Designing a minibinder against a Bacteroidales deaminase-reductase domain protein

The target is a bacterial bifunctional deaminase-reductase C-terminal domain-containing protein from Bacteroidales: MTAMAKVRLLAVLTMDGCPAETTGLSGRWLGSDQYGIGALKEAATCVLTEDTSLTLLSNRTEQTDDSLNYLIEATEKTAGIINGMIRMRLVDEIILYMVPVIAGNGSRLFQSSLPESEWTCTESKRWKDNIIRITYGRKTPRQPVVVFKK

Our starting minibinder, and first parent sequence, is: SSEIEKLFKELDKAIKKLDKIGYNIKPGLGDYWVRAMKYAIQEANELKDTKDPKAVKEVIKEVKRKYEELKEENNN

The predicted pose of the binder on its target:
């Protein structure tokens, strides 16, 4: 089958869904490469940022010969575009690291305006210092764009 | 011609504004924003094949209208 481009979201979140960088404890887990985060970043063909155009990403879904591996990391700066990407169903895989912290007063990565969607766990791993990684793949394949007239 | 090239640059600018307003959008507006983006992307792609200046101007106008409606409703 034709290889398709894959858009992956890397998110290191607290138990209550906030980017771990927003906590005072984030250095404990984010400062270590023992969890494979560096390898995920190095495997990416293209790293997306808050300046990435959703138009360009959406157009890629119509090209059958695009095999690029896109990665976006969830941060305070990228949270907005990530929610836009999810609304447009442009994220194929979520690599979720859950740190064992409740932020309480943090901003959640996933906005309440997101549509309901179901995902399939394809891999999980727990380290003895209580960090957990769960990889979710989209359960329903990306749908063709439906043309809406004005 | 340089006229059609200027129109496509204007269309791209209008679409970029519509693109960014959806990054932090209120509950209830997400479906409308997605439909507006899909409309804009699909029309822009079709226009690249036909390159009809009148059609490009009409899509620019409609994309700007959708943006202004979303901007107003997102600020309520």

Every structure and every change in binding we discuss is a computed prediction rather than a measurement.

1. We begin with E62K, in the binder's third helix, where Glu62 has no lasting contact with the target. In simulations of the complex, the variant is predicted to bind about as favorably as the parent sequence. Lysine finds no partner either, which probably explains why reversing the charge matters so little. We keep Glu62.

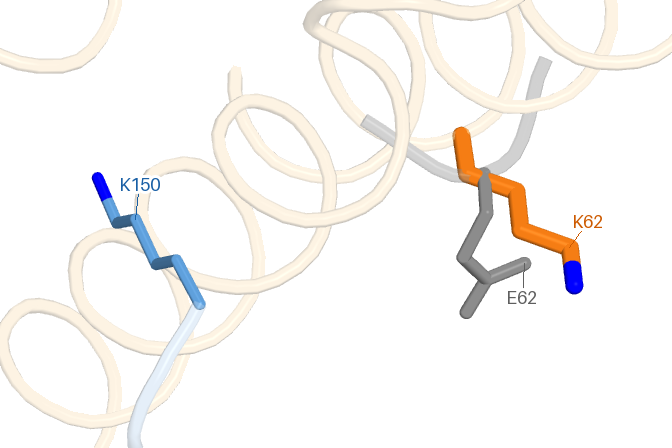
E62K near target Lys150, with the old side chain gray, the new one orange and the target blue. Dashes in these pictures mark polar contacts in a single prediction; only those that persist from model to model count as bonds in the text.

2. Next is K38M, in the second helix, where Lys38 grazes the target's Met88 and Val145. Predicted binding worsens sharply. The variant cannot be placed reliably on the target, and such faint original contacts do not explain so large a loss. Lys38 stays.

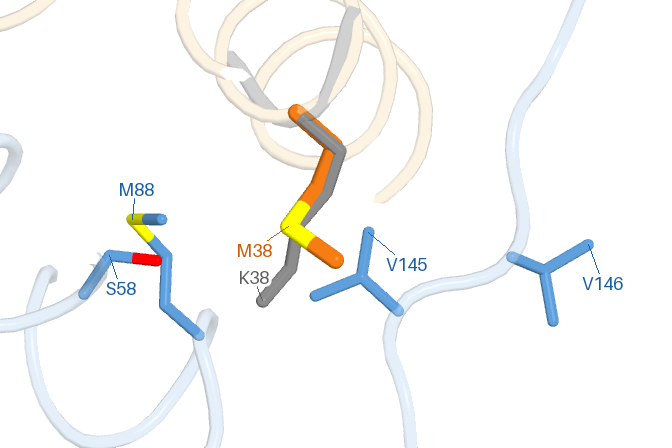
K38M overlaid on the parent's pose, with target Ser58, Met88, Val145 and Val146.

3. K20D changes a first-helix lysine that holds no target residue consistently. Carrying it, the binder is predicted to be severely impaired, and its position becomes uncertain. The target's Glu50 and Asp51 lie nearby, so an added negative charge may be repelled. We drop the swap.

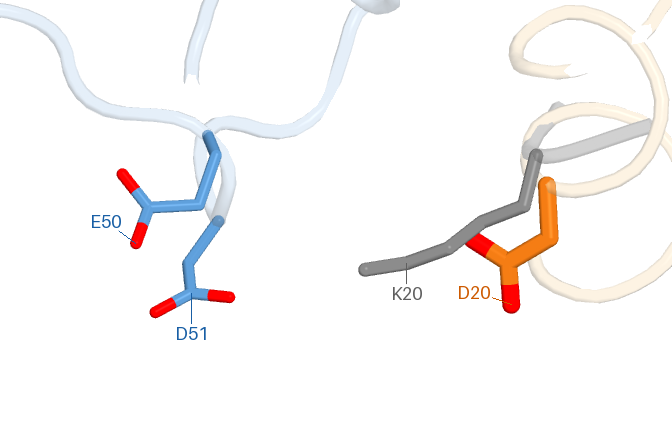
K20D overlaid on the parent's pose, with target Glu50 and Asp51.

4. The binder's Tyr23 rests against target Leu54, Gly80 and Ile81, while its backbone hydrogen-bonds to Gln111. If Y23E is introduced, binding is expected to weaken. No dependable arrangement emerges, plausibly because a charged glutamate cannot cover this nonpolar patch as the ring does. Tyrosine remains.

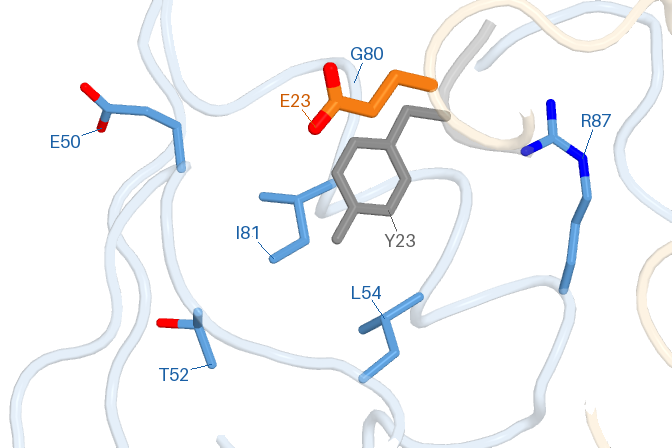
Y23E overlaid on the parent's pose, with target Glu50, Leu54, Gly80 and Ile81.

5. Y23L puts leucine in place of that same ring over target Leu54, Gly80 and Ile81. With it, the modelled association seems to deteriorate, and the placement is again unreliable. Hydrophobicity alone is apparently insufficient: both replacements suggest that tyrosine's reach and flat shape matter. The parent sequence stands.

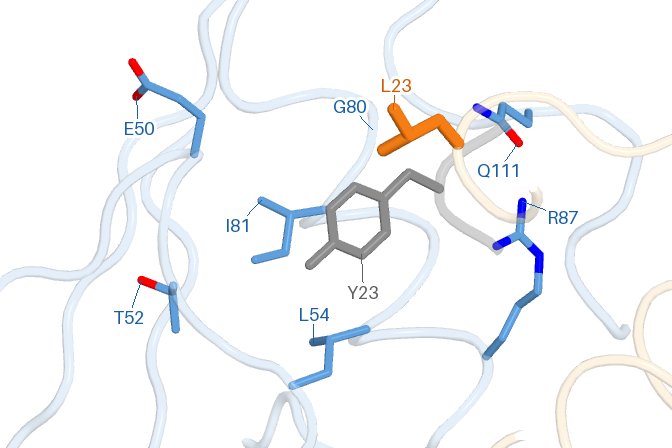
Y23L with target Leu54, Gly80, Ile81 and Gln111.

6. Now V34Y, where the second helix leans on target Arg87: predicted binding is flat against the parent sequence. Tyr34 lies against target Met88 and Arg89 instead, hydrogen-bonding to the latter, and binder Lys38 gains a salt bridge to the target's Glu62. These gains may merely offset the lost Arg87 contact. We retain valine.

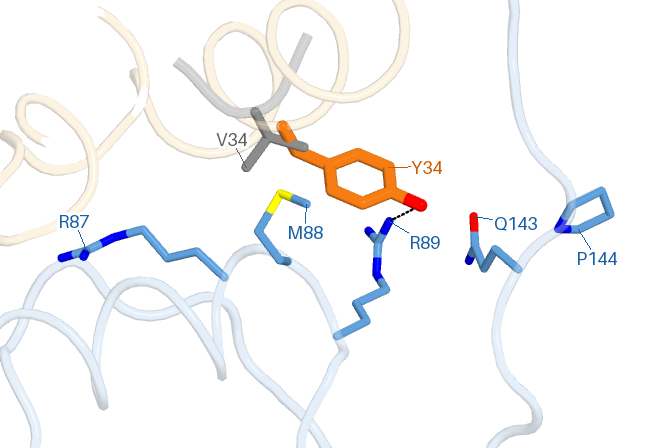
V34Y with target Arg87, Met88 and Arg89.

7. K26Q sits in the loop after the binder's first helix, where Lys26 brushes target Ser113. In simulations, this variant is predicted to bind less favorably than the parent sequence. Its binding mode is unresolved, and losing so light a contact offers little explanation. Lys26 is kept.

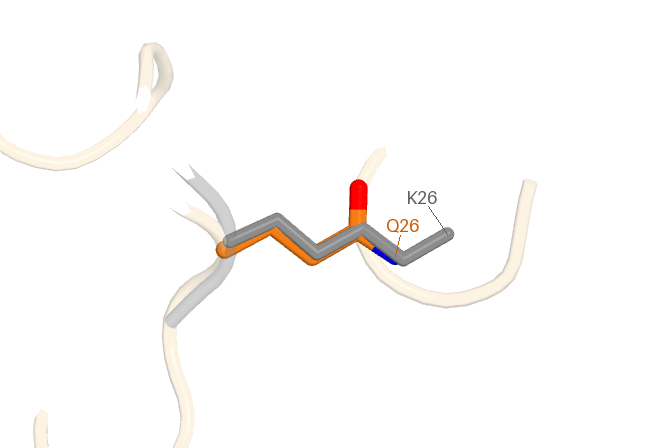
K26Q overlaid on the parent's pose, with no target residue close enough to draw.

8. G22V comes at the end of the first helix, where the backbone of Gly22 hydrogen-bonds to target Arg87. Computed binding worsens greatly, with no trustworthy geometry for the complex. Glycine fits tight spaces and allows turns that branched valine resists, so the swap may distort this backbone. We keep glycine.

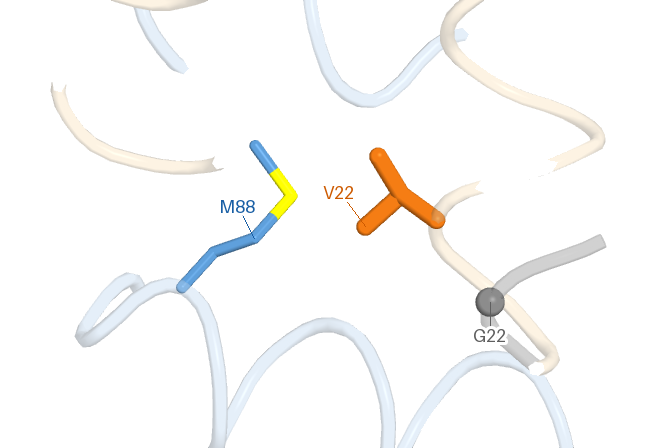
G22V with target Met88.

9. K16R replaces a first-helix lysine that has no regular partner on the target. Carrying it, the binder is improved in predicted binding. Arg16 lightly touches target Asp51 and Ser53. Its longer, broader positive group may reach this acidic loop more readily, although the contacts are faint. This variant becomes the parent sequence.

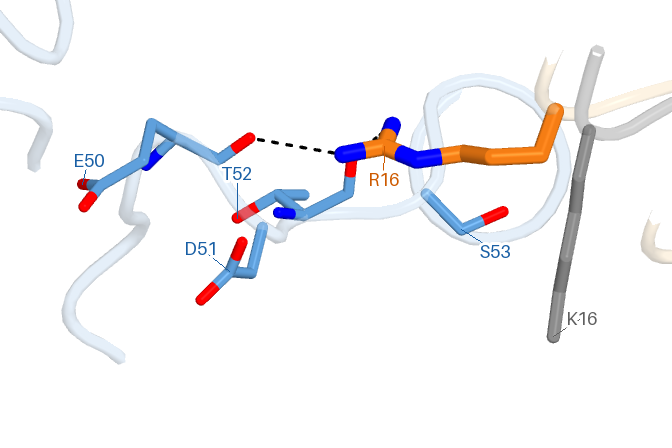
K16R with target Glu50, Asp51, Thr52 and Ser53.

10. In the second helix, Asn45 hydrogen-bonds to target Asn59. If N45Q is introduced, binding is predicted to weaken drastically. The model no longer settles on a credible complex. Glutamine keeps the amide but adds a carbon, which suggests that this bond needs the right length of side chain. Asn45 stays.

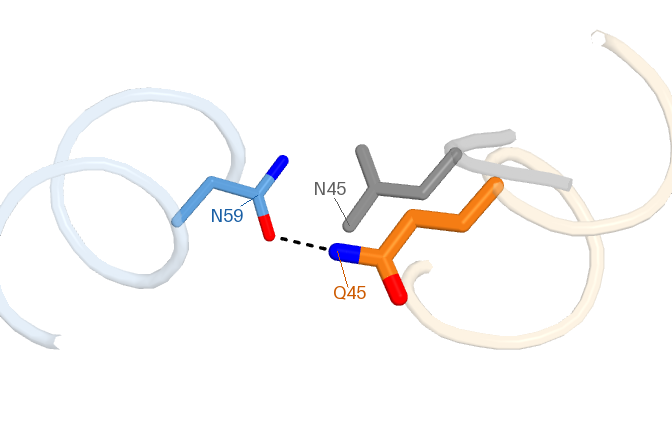
N45Q with target Asn59.

11. W33E changes the second-helix tryptophan that nestles among target Leu54, Gly84, Arg87 and Met88. With it, the computed association seems to deteriorate badly, and the binder has no well-defined placement. Glutamate could in principle pair with Arg87, but presumably cannot replace the ring's broad nonpolar surface. We discard it.

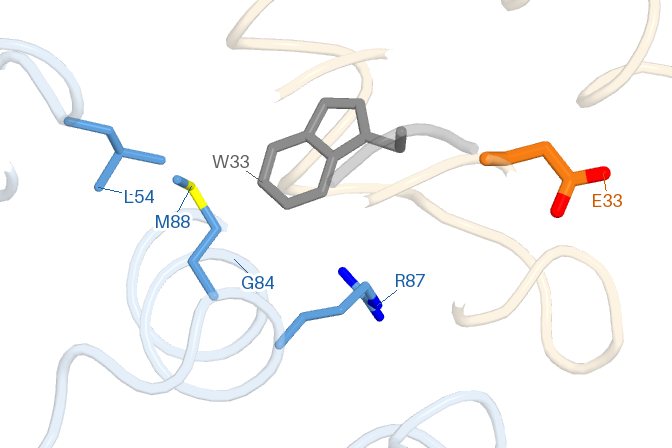
W33E overlaid on the parent's pose, with target Leu54, Gly84, Arg87 and Met88.

12. W33N puts a small neutral amide in place of the ring spanning those same target residues: predicted binding is far down against the parent sequence. The placement is again uncertain. Since a neutral replacement also costs heavily, the likely common cause is lost bulk and hydrophobic burial. Trp33 remains.

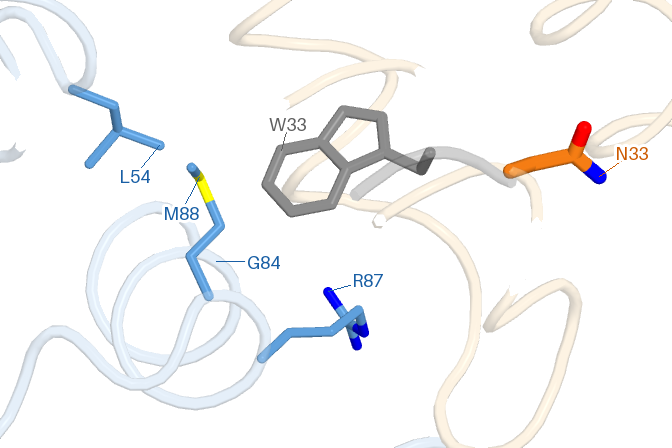
W33N overlaid on the parent's pose, with target Leu54, Gly84, Arg87 and Met88.

13. N45D returns to the asparagine that bonds with target Asn59. In simulations, the variant is expected to bind less favorably than the parent sequence. Asp45 makes no persistent contact, although binder Gln42 now meets target Val147. Aspartate has the same length but cannot donate a side-chain hydrogen bond, so both length and the amide seem to count. We keep asparagine.

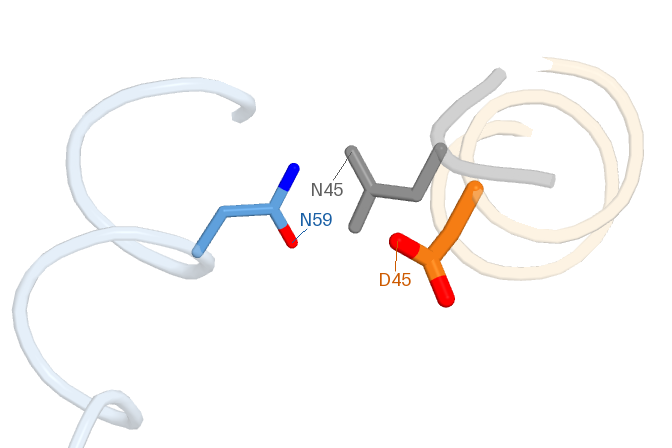
N45D with target Asn59.

14. For D19Q, we look at a first-helix aspartate that lies against target Leu54 and hydrogen-bonds to its backbone. Predicted binding improves greatly. Gln19 preserves both interactions and adds a bond to the backbone of target Thr52, while binder Asn24 loses its bond to target Gln111. The longer amide can both donate and accept, and it removes a negative charge near the acidic loop; either could help. This is our new parent sequence.

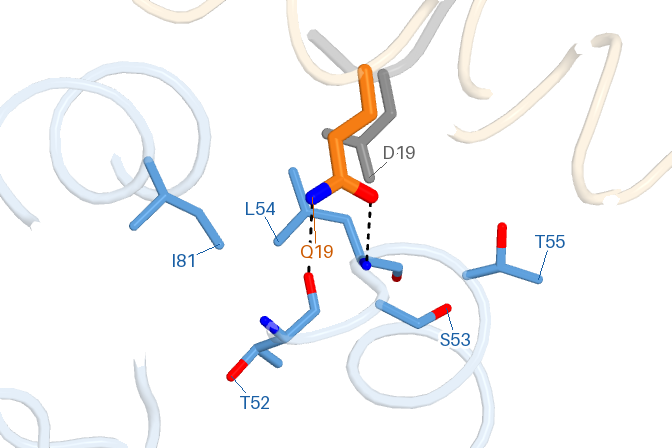
D19Q with target Thr52, Ser53, Leu54, Thr55 and Ile81.

15. R16H revisits Arg16, which in this parent hydrogen-bonds to the backbone of target Asp51 and rests on Ser53. Carrying the swap, the binder is essentially unchanged in predicted binding. His16 sits against Asp51 without that bond, so reaching the loop may matter more than a full positive charge. Arginine stays.

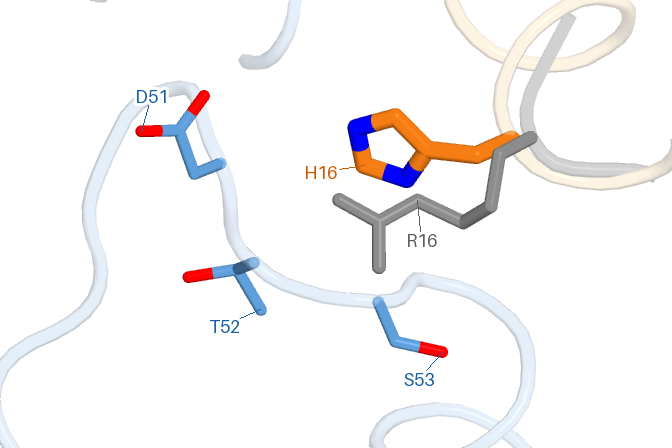
R16H with target Asp51, Thr52 and Ser53.

16. Lys38 has no sustained target contact in the current parent. If K38A is introduced, binding is expected to stay about the same. Ala38 just skims target Val145. Lysine thus looks dispensable here, and the earlier loss may reflect methionine itself or the different parent. We leave Lys38 in place.

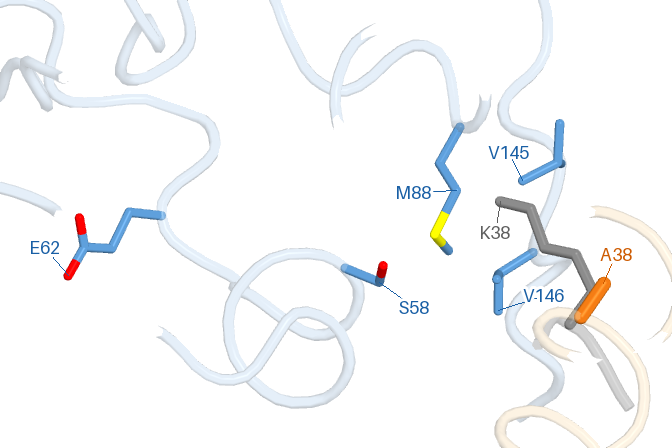
K38A with target Ser58, Glu62, Met88, Val145 and Val146.

17. E46L alters a second-helix glutamate that does not engage the target consistently. With it, the modelled association seems to hold. Leucine does not engage the target either, so its nonpolar surface probably has nothing to bury against. Glu46 is retained.

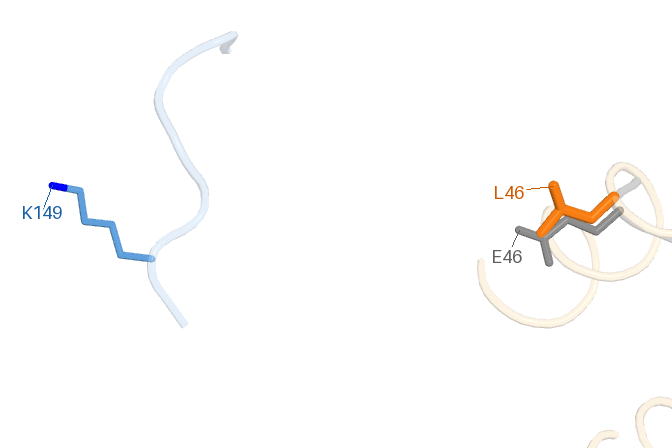
E46L near target Lys149.

The best design overall carries K16R and D19Q, and is predicted to bind far better than the start, with a confidently modelled interface: SSEIEKLFKELDKAIRKLQKIGYNIKPGLGDYWVRAMKYAIQEANELKDTKDPKAVKEVIKEVKRKYEELKEENNN

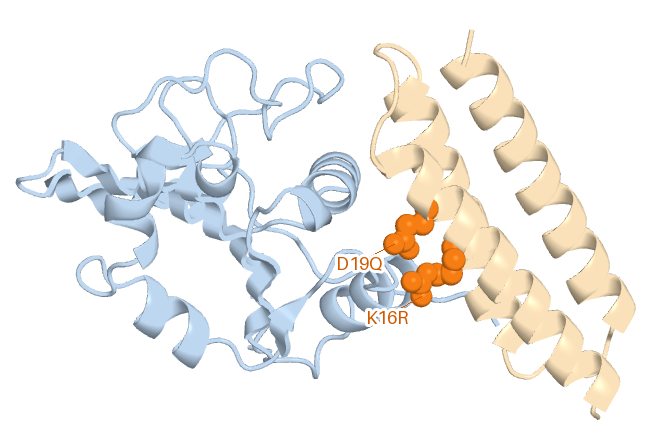
The final complex, with the target pale blue, the binder pale orange and the side chains that differ from the start as orange spheres.

So what does this target want? The predictions favor large aromatic side chains on its helices: binder Trp33 across target Leu54, Gly84, Arg87 and Met88, and Tyr23 over Gly80 and Ile81, with a hydrogen bond to the backbone of Glu50 in the final design. Binder Ile25, Pro27, Val34, Met37 and Ile41 extend the nonpolar contact, though of these only position 34 is varied, and it tolerates tyrosine.

Along the target's stretch from Glu50 to Leu54, the predictions favor binder side chains that reach the backbone: glutamine at 19 and arginine at 16, where histidine does about as well. They also favor glycine at 22, its backbone bonded to target Arg87, and asparagine at 45, paired with target Asn59.

They disfavor acidic binder residues at 19 and 20, smaller replacements for either aromatic ring, valine at 22, and glutamine or aspartate at 45. Methionine at 38 and glutamine at 26 are also disfavored, for reasons the contacts leave open, while the swaps at binder positions 46 and 62 make little predicted difference.